# Mutating a minibinder against a Eubacterium phosphoesterase

Target phosphoesterase: MKERGDNMRILVISDSHGQLGNLNEILKEAGKVDRVIHLGDAVGQDEEIREMCGCPVTIVRGNCDFYSKNELVEIVEEENVKIFATHGHRFNVEYSVNDLCNAAREEGCSVALYGHTHVPDVSYCKDVLVMNPGSISRPRQASGRPTYGIVTIGSNGEARADTYSL

Starting binder: QSKRKLSKAEIREKFRKKMKKLRRFYRAVQLHAGDMSKRDLEDSLDSYRNMMKQAREKYRKAMQ

Structure prediction before any mutation:
Amino acid sequence: MKERGDNMRILVISDSHGQLGNLNEILKEAGKVDRVIHLGDAVGQDEEIREMCGCPVTIVRGNCDFYSKNELVEIVEEENVKIFATHGHRFNVEYSVNDLCNAAREEGCSVALYGHTHVPDVSYCKDVLVMNPGSISRPRQASGRPTYGIVTIGSNGEARADTYSL
Amino acid sequence: QSKRKLSKAEIREKFRKKMKKLRRFYRAVQLHAGDMSKRDLEDSLDSYRNMMKQAREKYRKAMQ
Repeated sequence: MKERGDNMRILVISDSHGQLGNLNEILKEAGKVDRVIHLGDAVGQDEEIREMCGCPVTIVRGNCDFYSKNELVEIVEEENVKIFATHGHRFNVEYSVNDLCNAAREEGCSVALYGHTHVPDVSYCKDVLVMNPGSISRPRQASGRPTYGIVTIGSNGEARADTYSL
Repeated sequence: QSKRKLSKAEIREKFRKKMKKLRRFYRAVQLHAGDMSKRDLEDSLDSYRNMMKQAREKYRKAMQ
């Protein structure tokens, strides 16, 4: 049971592409988290991911999830913060986050999470906090290190996002 | 601690089902290759190879 005054912590991962070897280490480094969001390209490993995490897990459909019945977008609400979670392949995120940002605002979300590019990023688009956790298995940024993200929500409903590398 | 030991028959059937799903995934990659980006195609093929390797290793260990 979460104590009053504790921050809500959400682990955000993406683009595992059939390789979950880093997930246990990520869970240890993240510490106590209240839920996990996997932003897609889980390629049929949904149940394995849920078993490893041991807490509520939201998984959205990526472009390589051909037979997935998961939604393309999930709206996650915690502590009065609405989070727009998507893989991003339908929002042109390889070019810019503008379409994602607009879609999140239309849904009343103050946080937008995307994957697909395999590159970690945290930015603001207008009043929306935007984060890409990068890939836990197939990083494309220069460091070449697998990455993940944490969204932290305070009891007053303020959110922040941070990315970490292994 | 929640995992329970499977019989060899159950392990074989679980493996057979997994291999069937992986081959269907590969066929889907082939069918969609023409309208996939180069990066998405590479990611999908790598996913297939990794999951095949993992499934075969898991099966071999379980059947020892």

The target site consists mostly of loops. It offers hydrophobic V43, aromatic F66 and Y67, polar H17, Q45 and N63, and positively charged R138 and R140. The binder's helix 1 lies against the aromatic pair, while helix 2 runs from the arginines past H17 to Q45.

All structures and effects here come from computation, not experiment. Each mutant is made from and compared with the current lead, initially the starting binder. Mutations always refer to the binder.

## D40->S

Problem: D40, in helix 2, hydrogen-bonds to target N63. Is D40->S expected to keep, gain or lose binding?

Solution: It is likely to gain binding, and becomes the current lead. Serine keeps that bond, suggesting that a charge is unnecessary here, although binder S47 loses a hydrogen bond to target H17.

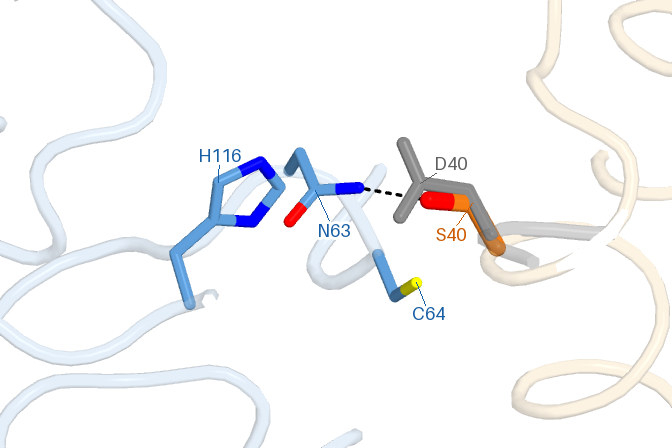
D40->S near target N63, C64 and H116, with the old side chain gray, the new one orange and target residues blue. Throughout, dashed lines are the polar contacts of just the one model drawn; some don't hold up in repeat predictions, and the text doesn't count them.

## V29->A and M51->F

Problem: V29 in helix 1 touches target F66; M51 in helix 2 touches target G18, V43 and Q45. What's the verdict on V29->A with M51->F?

Solution: Unfavorable: much weaker predicted binding, with no reliable placement of the binder. Alanine may remove useful packing, or the rigid phenylalanine may fit poorly.

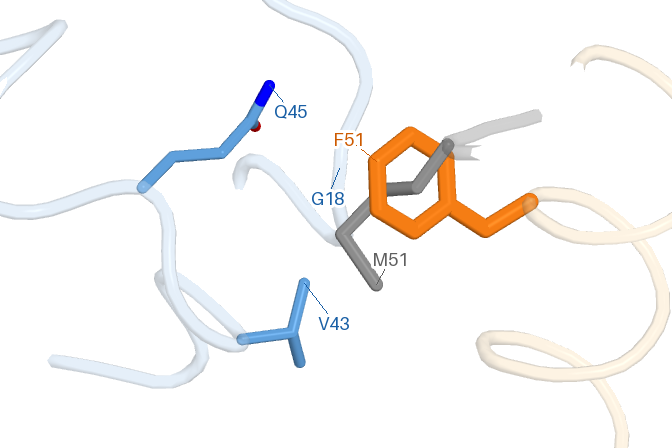
M51->F beside target G18, V43 and Q45.

## H32->N

Problem: H32, in helix 1, rests against target F66. Is H32->N likely to hurt the interaction?

Solution: No, predicted binding stays about the same, and the current lead stands. Asparagine also reaches F66, so a ring seems unnecessary.

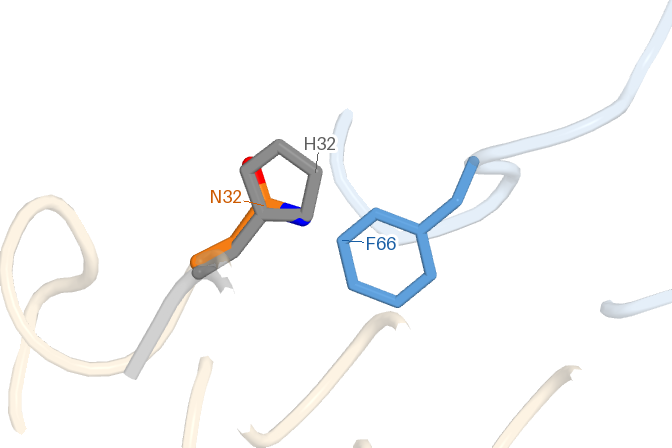
H32->N beside target F66.

## F25->Y and A28->I

Problem: In helix 1, F25 contacts target V43 and F66, and A28 contacts target F66 and Y67. Determine whether F25->Y with A28->I retains, exceeds or falls short of the current lead's binding.

Solution: It is predicted to fall short. Y25 keeps F66 but trades V43 for a hydrogen bond to target C64's backbone. I28 keeps both aromatic partners, though its branched bulk may crowd them.

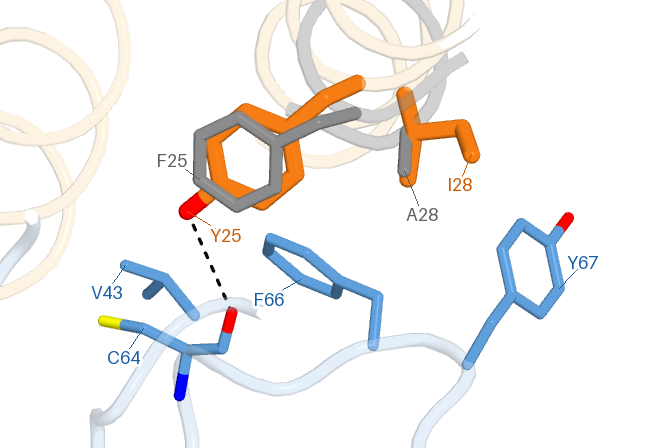
F25->Y and A28->I among target V43, C64, F66 and Y67.

## R24->A and M51->H

Problem: R24 in helix 1 leans on target Y67, and M51 on target G18, V43 and Q45. Should R24->A with M51->H keep, gain or lose binding?

Solution: It is expected to lose binding. A24 hardly reaches Y67, while H51 still touches G18 and Q45 and hydrogen-bonds to V43's backbone. Reduced nonpolar contact at either position could be responsible.

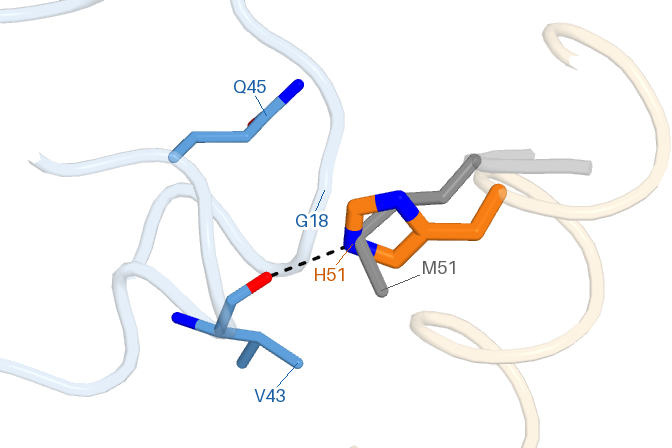
M51->H beside target G18, V43 and Q45.

## R24->K and D43->P

Problem: R24 touches target Y67; D43 in helix 2 touches target H17 and forms salt bridges with target R138 and R140. What's the verdict on R24->K with D43->P?

Solution: Unfavorable: far weaker computed binding, and no dependable bound structure. Lysine preserves charge, whereas proline removes the acid and tends to break helices, making it the likelier cause.

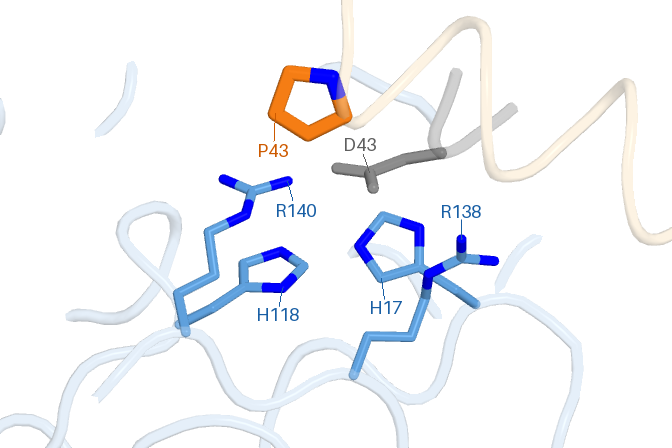
D43->P near target H17, H118, R138 and R140.

## L31->E and M51->L

Problem: L31 in helix 1 has no consistent target contact; M51 meets target G18, V43 and Q45. Is L31->E with M51->L likely to hurt?

Solution: No, predicted binding improves greatly, and both mutations enter the current lead. E31 finds no stable partner, while L51 keeps methionine's neighbors. Binder S47 now touches V43 and bonds to target H17's side chain instead of its backbone, where binder N50 gains a hydrogen bond. Compact, hydrophobic leucine may seat the helix better, though neither mutation is tested alone.

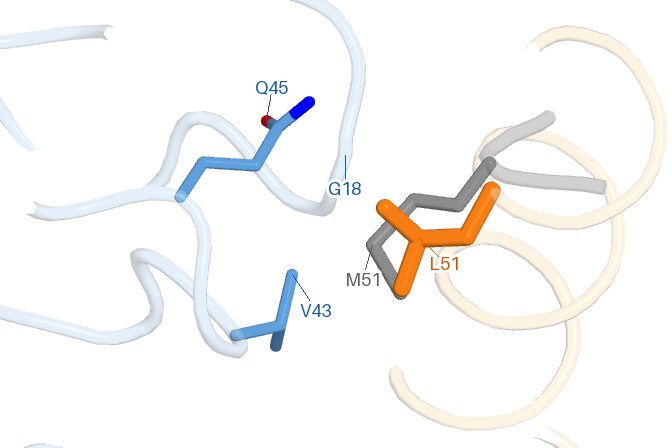
M51->L beside target G18, V43 and Q45.

## D43->E and L51->F

Problem: D43 touches target H17 and pairs with target R138 and R140; L51 meets target G18, V43 and Q45. Does D43->E with L51->F match, exceed or trail the current lead?

Solution: Its predicted binding trails far behind, and its placement is uncertain. The longer glutamate may misalign the salt bridges, or phenylalanine may be too bulky.

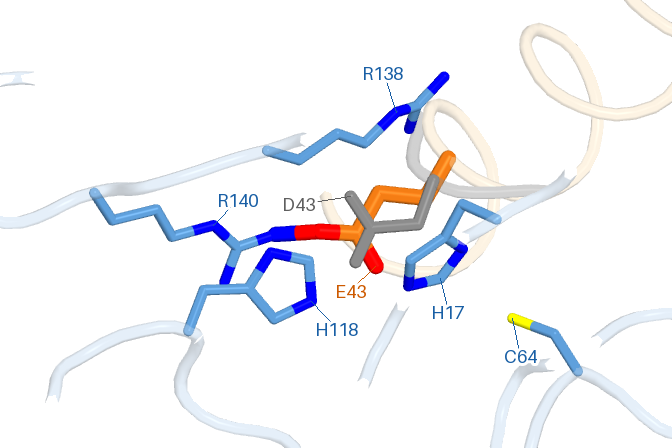
D43->E near target H17, H118, R138 and R140.

## A28->E and L51->F

Problem: A28 sits against target F66 and Y67, and L51 against target G18, V43 and Q45. Should A28->E with L51->F keep, gain or lose binding?

Solution: A large loss is expected. Both positions keep their neighbors and E28 hydrogen-bonds to Y67, but binder Q54 loses its bond to Q45. Charge against the aromatic patch, or crowding at position 51, may outweigh the added bond.

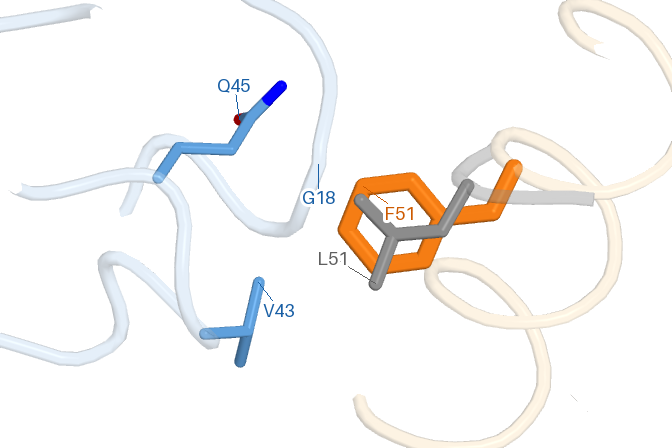
L51->F beside target G18, V43 and Q45.

## S44->A and K58->E

Problem: In helix 2, S44 grazes target C64 and F66, and K58 has no regular partner. What's the verdict on S44->A with K58->E?

Solution: Favorable: stronger predicted binding, so both join the current lead. A44 remains in light contact. E58 lies near the similarly charged target E48, to which binder Q54 gains a hydrogen bond while losing one to target G18's backbone. These contacts offer no clear explanation; alanine's preference for helices may contribute.

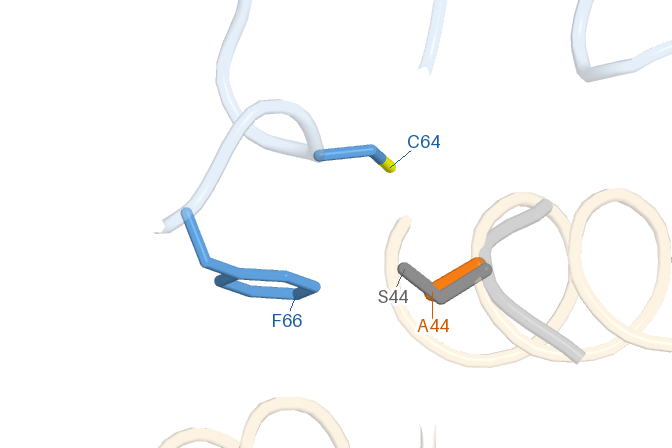
S44->A near target C64 and F66.

## R24->Y and E31->K

Problem: R24 rests on target Y67, which binder E31 now just brushes. Is R24->Y with E31->K likely to hurt?

Solution: No, modelled binding is about the same, and neither is kept. Y24 only skims Y67 and K31 has no lasting contact, suggesting that both positions are peripheral.

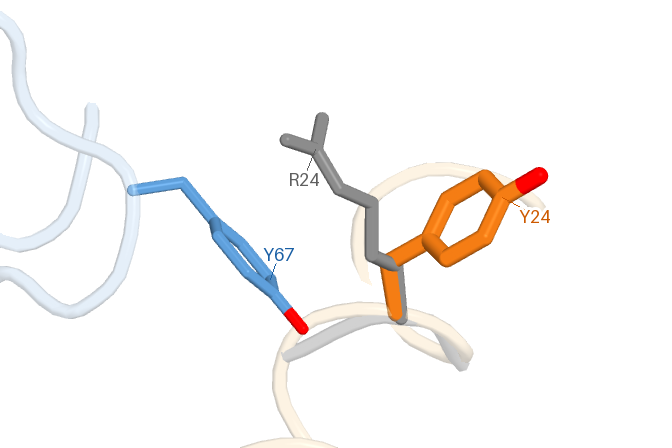
R24->Y beside target Y67.

## Q54->V

Problem: Q54, in helix 2, hydrogen-bonds to target Q45 and E48. Determine whether Q54->V retains, exceeds or falls short of the current lead's binding.

Solution: It roughly retains predicted binding but is not adopted. Valine loses both bonds and merely grazes target G18. Perhaps competition from water leaves those bonds little net value.

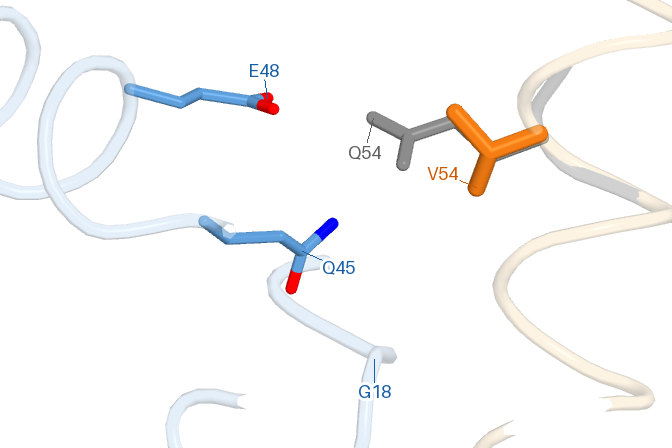
Q54->V near target G18, Q45 and E48.

## F25->I

Problem: F25 lies against target V43 and F66. Is F25->I expected to keep, gain or lose binding?

Solution: It is predicted to lose a great deal. I25 touches target F66 and Y67 but misses V43, and binder N50 and Q54 each lose a hydrogen bond. New target contacts from binder A44 and Y48 do not compensate. The shorter, branched side chain apparently cannot fill the ring's space.

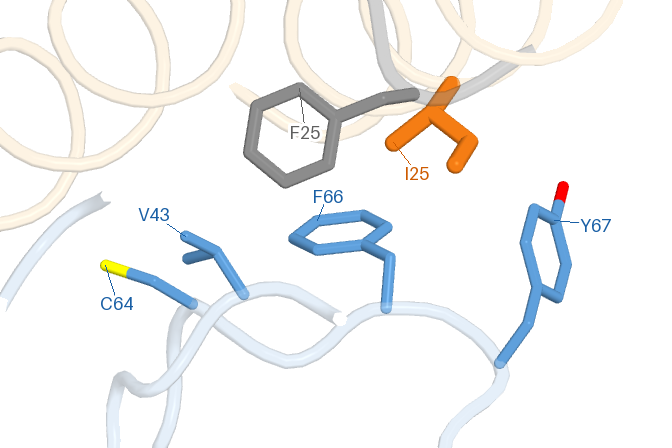
F25->I among target V43, C64, F66 and Y67.

## R39->E and S47->T

Problem: In helix 2, R39 touches target R140 despite their like charges; S47 hydrogen-bonds to target H17 and touches target V43. What's the verdict on R39->E with S47->T?

Solution: Unfavorable: much weaker computed binding. E39 meets another like charge, target E94. T47 keeps serine's partners, but binder D43 and N50 lose contacts with H17. Repulsion or threonine's extra methyl may displace the helix.

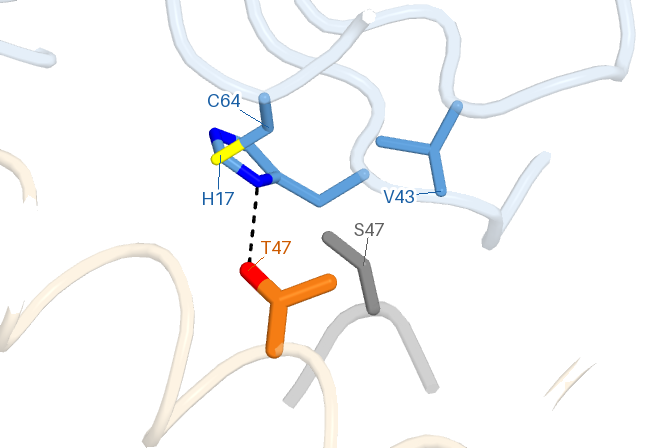
S47->T near target H17, V43 and C64.

## D35->S and R39->S

Problem: D35, in the binder's loop, has no persistent target contact; R39 lies against target R140. Is D35->S with R39->S likely to hurt?

Solution: No, predicted binding hardly changes, and the current lead stays. S39 only brushes target E94 and R140, so lost packing may offset relieved repulsion.

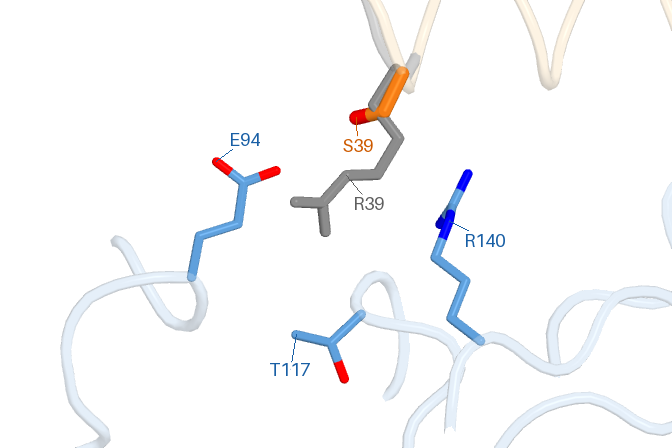
R39->S near target E94, T117 and R140.

## F25->Y

Problem: F25 spans target V43 and F66. Does F25->Y alone match, exceed or trail the current lead?

Solution: It about matches it in predicted binding and is not kept. Tyrosine preserves both contacts and hydrogen-bonds to target C64's backbone, so the ring seems to matter more than the hydroxyl. This points toward A28->I in the earlier double mutant, although the background has since changed.

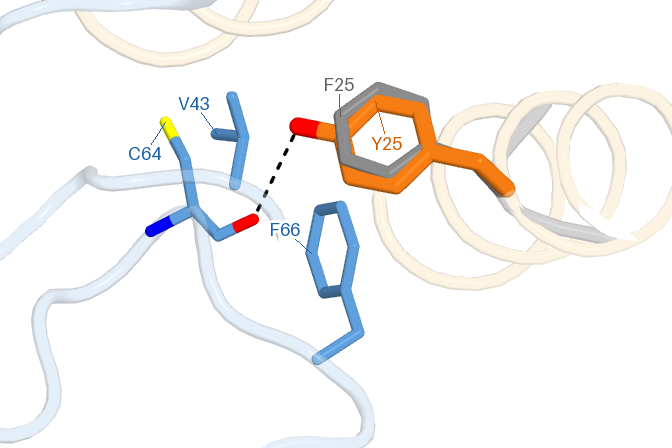
F25->Y beside target V43, C64 and F66.

## D43->F

Problem: D43 touches target H17 and forms salt bridges with target R138 and R140. Should D43->F keep, gain or lose binding?

Solution: It is expected to lose binding. F43 lies against all three and target H118, and its backbone hydrogen-bonds to H17. The added packing apparently cannot replace the salt bridges.

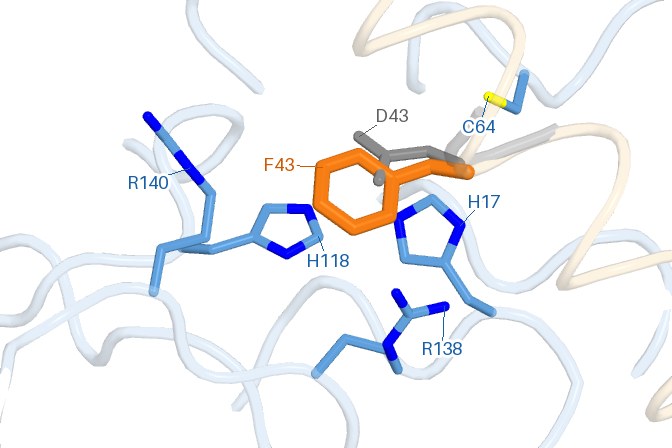
D43->F near target H17, H118, R138 and R140.

## What the target wants

The best design carries L31->E, D40->S, S44->A, M51->L and K58->E. Its interface is confidently modelled, and its predicted binding far exceeds the starting binder's.

Final binder: QSKRKLSKAEIREKFRKKMKKLRRFYRAVQEHAGDMSKRSLEDALDSYRNLMKQAREEYRKAMQ

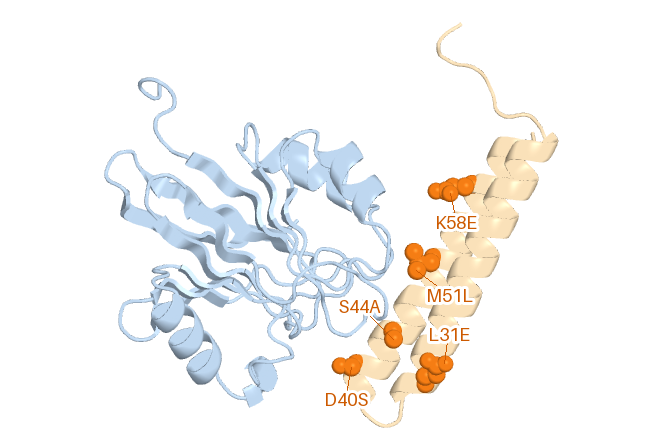
The final complex, with the target pale blue, the binder pale orange and mutated side chains as orange spheres.

On binder helix 1, the predictions favor an aromatic ring at position 25, spanning target V43 and F66, and probably a small alanine at 28 against target F66 and Y67. Positions 24, 31 and 32 tolerate some variation.

On helix 2, they favor serine at 40 for target N63, aspartate at 43 for target R138 and R140, and leucine at 51 against target G18, V43 and Q45. Serine at 47, bonding to target H17, and the binder's A44 and E58 together also look worth keeping, while the hydrogen bonds from 54 seem dispensable. Evidence for positions 28, 44, 47, 51 and 58 comes only from paired mutations.

The predictions disfavor isoleucine at 25 and phenylalanine at 43. Less certainly, they argue against larger residues at 28, proline or glutamate at 43, rings at 51, and combining glutamate at 39 with threonine at 47.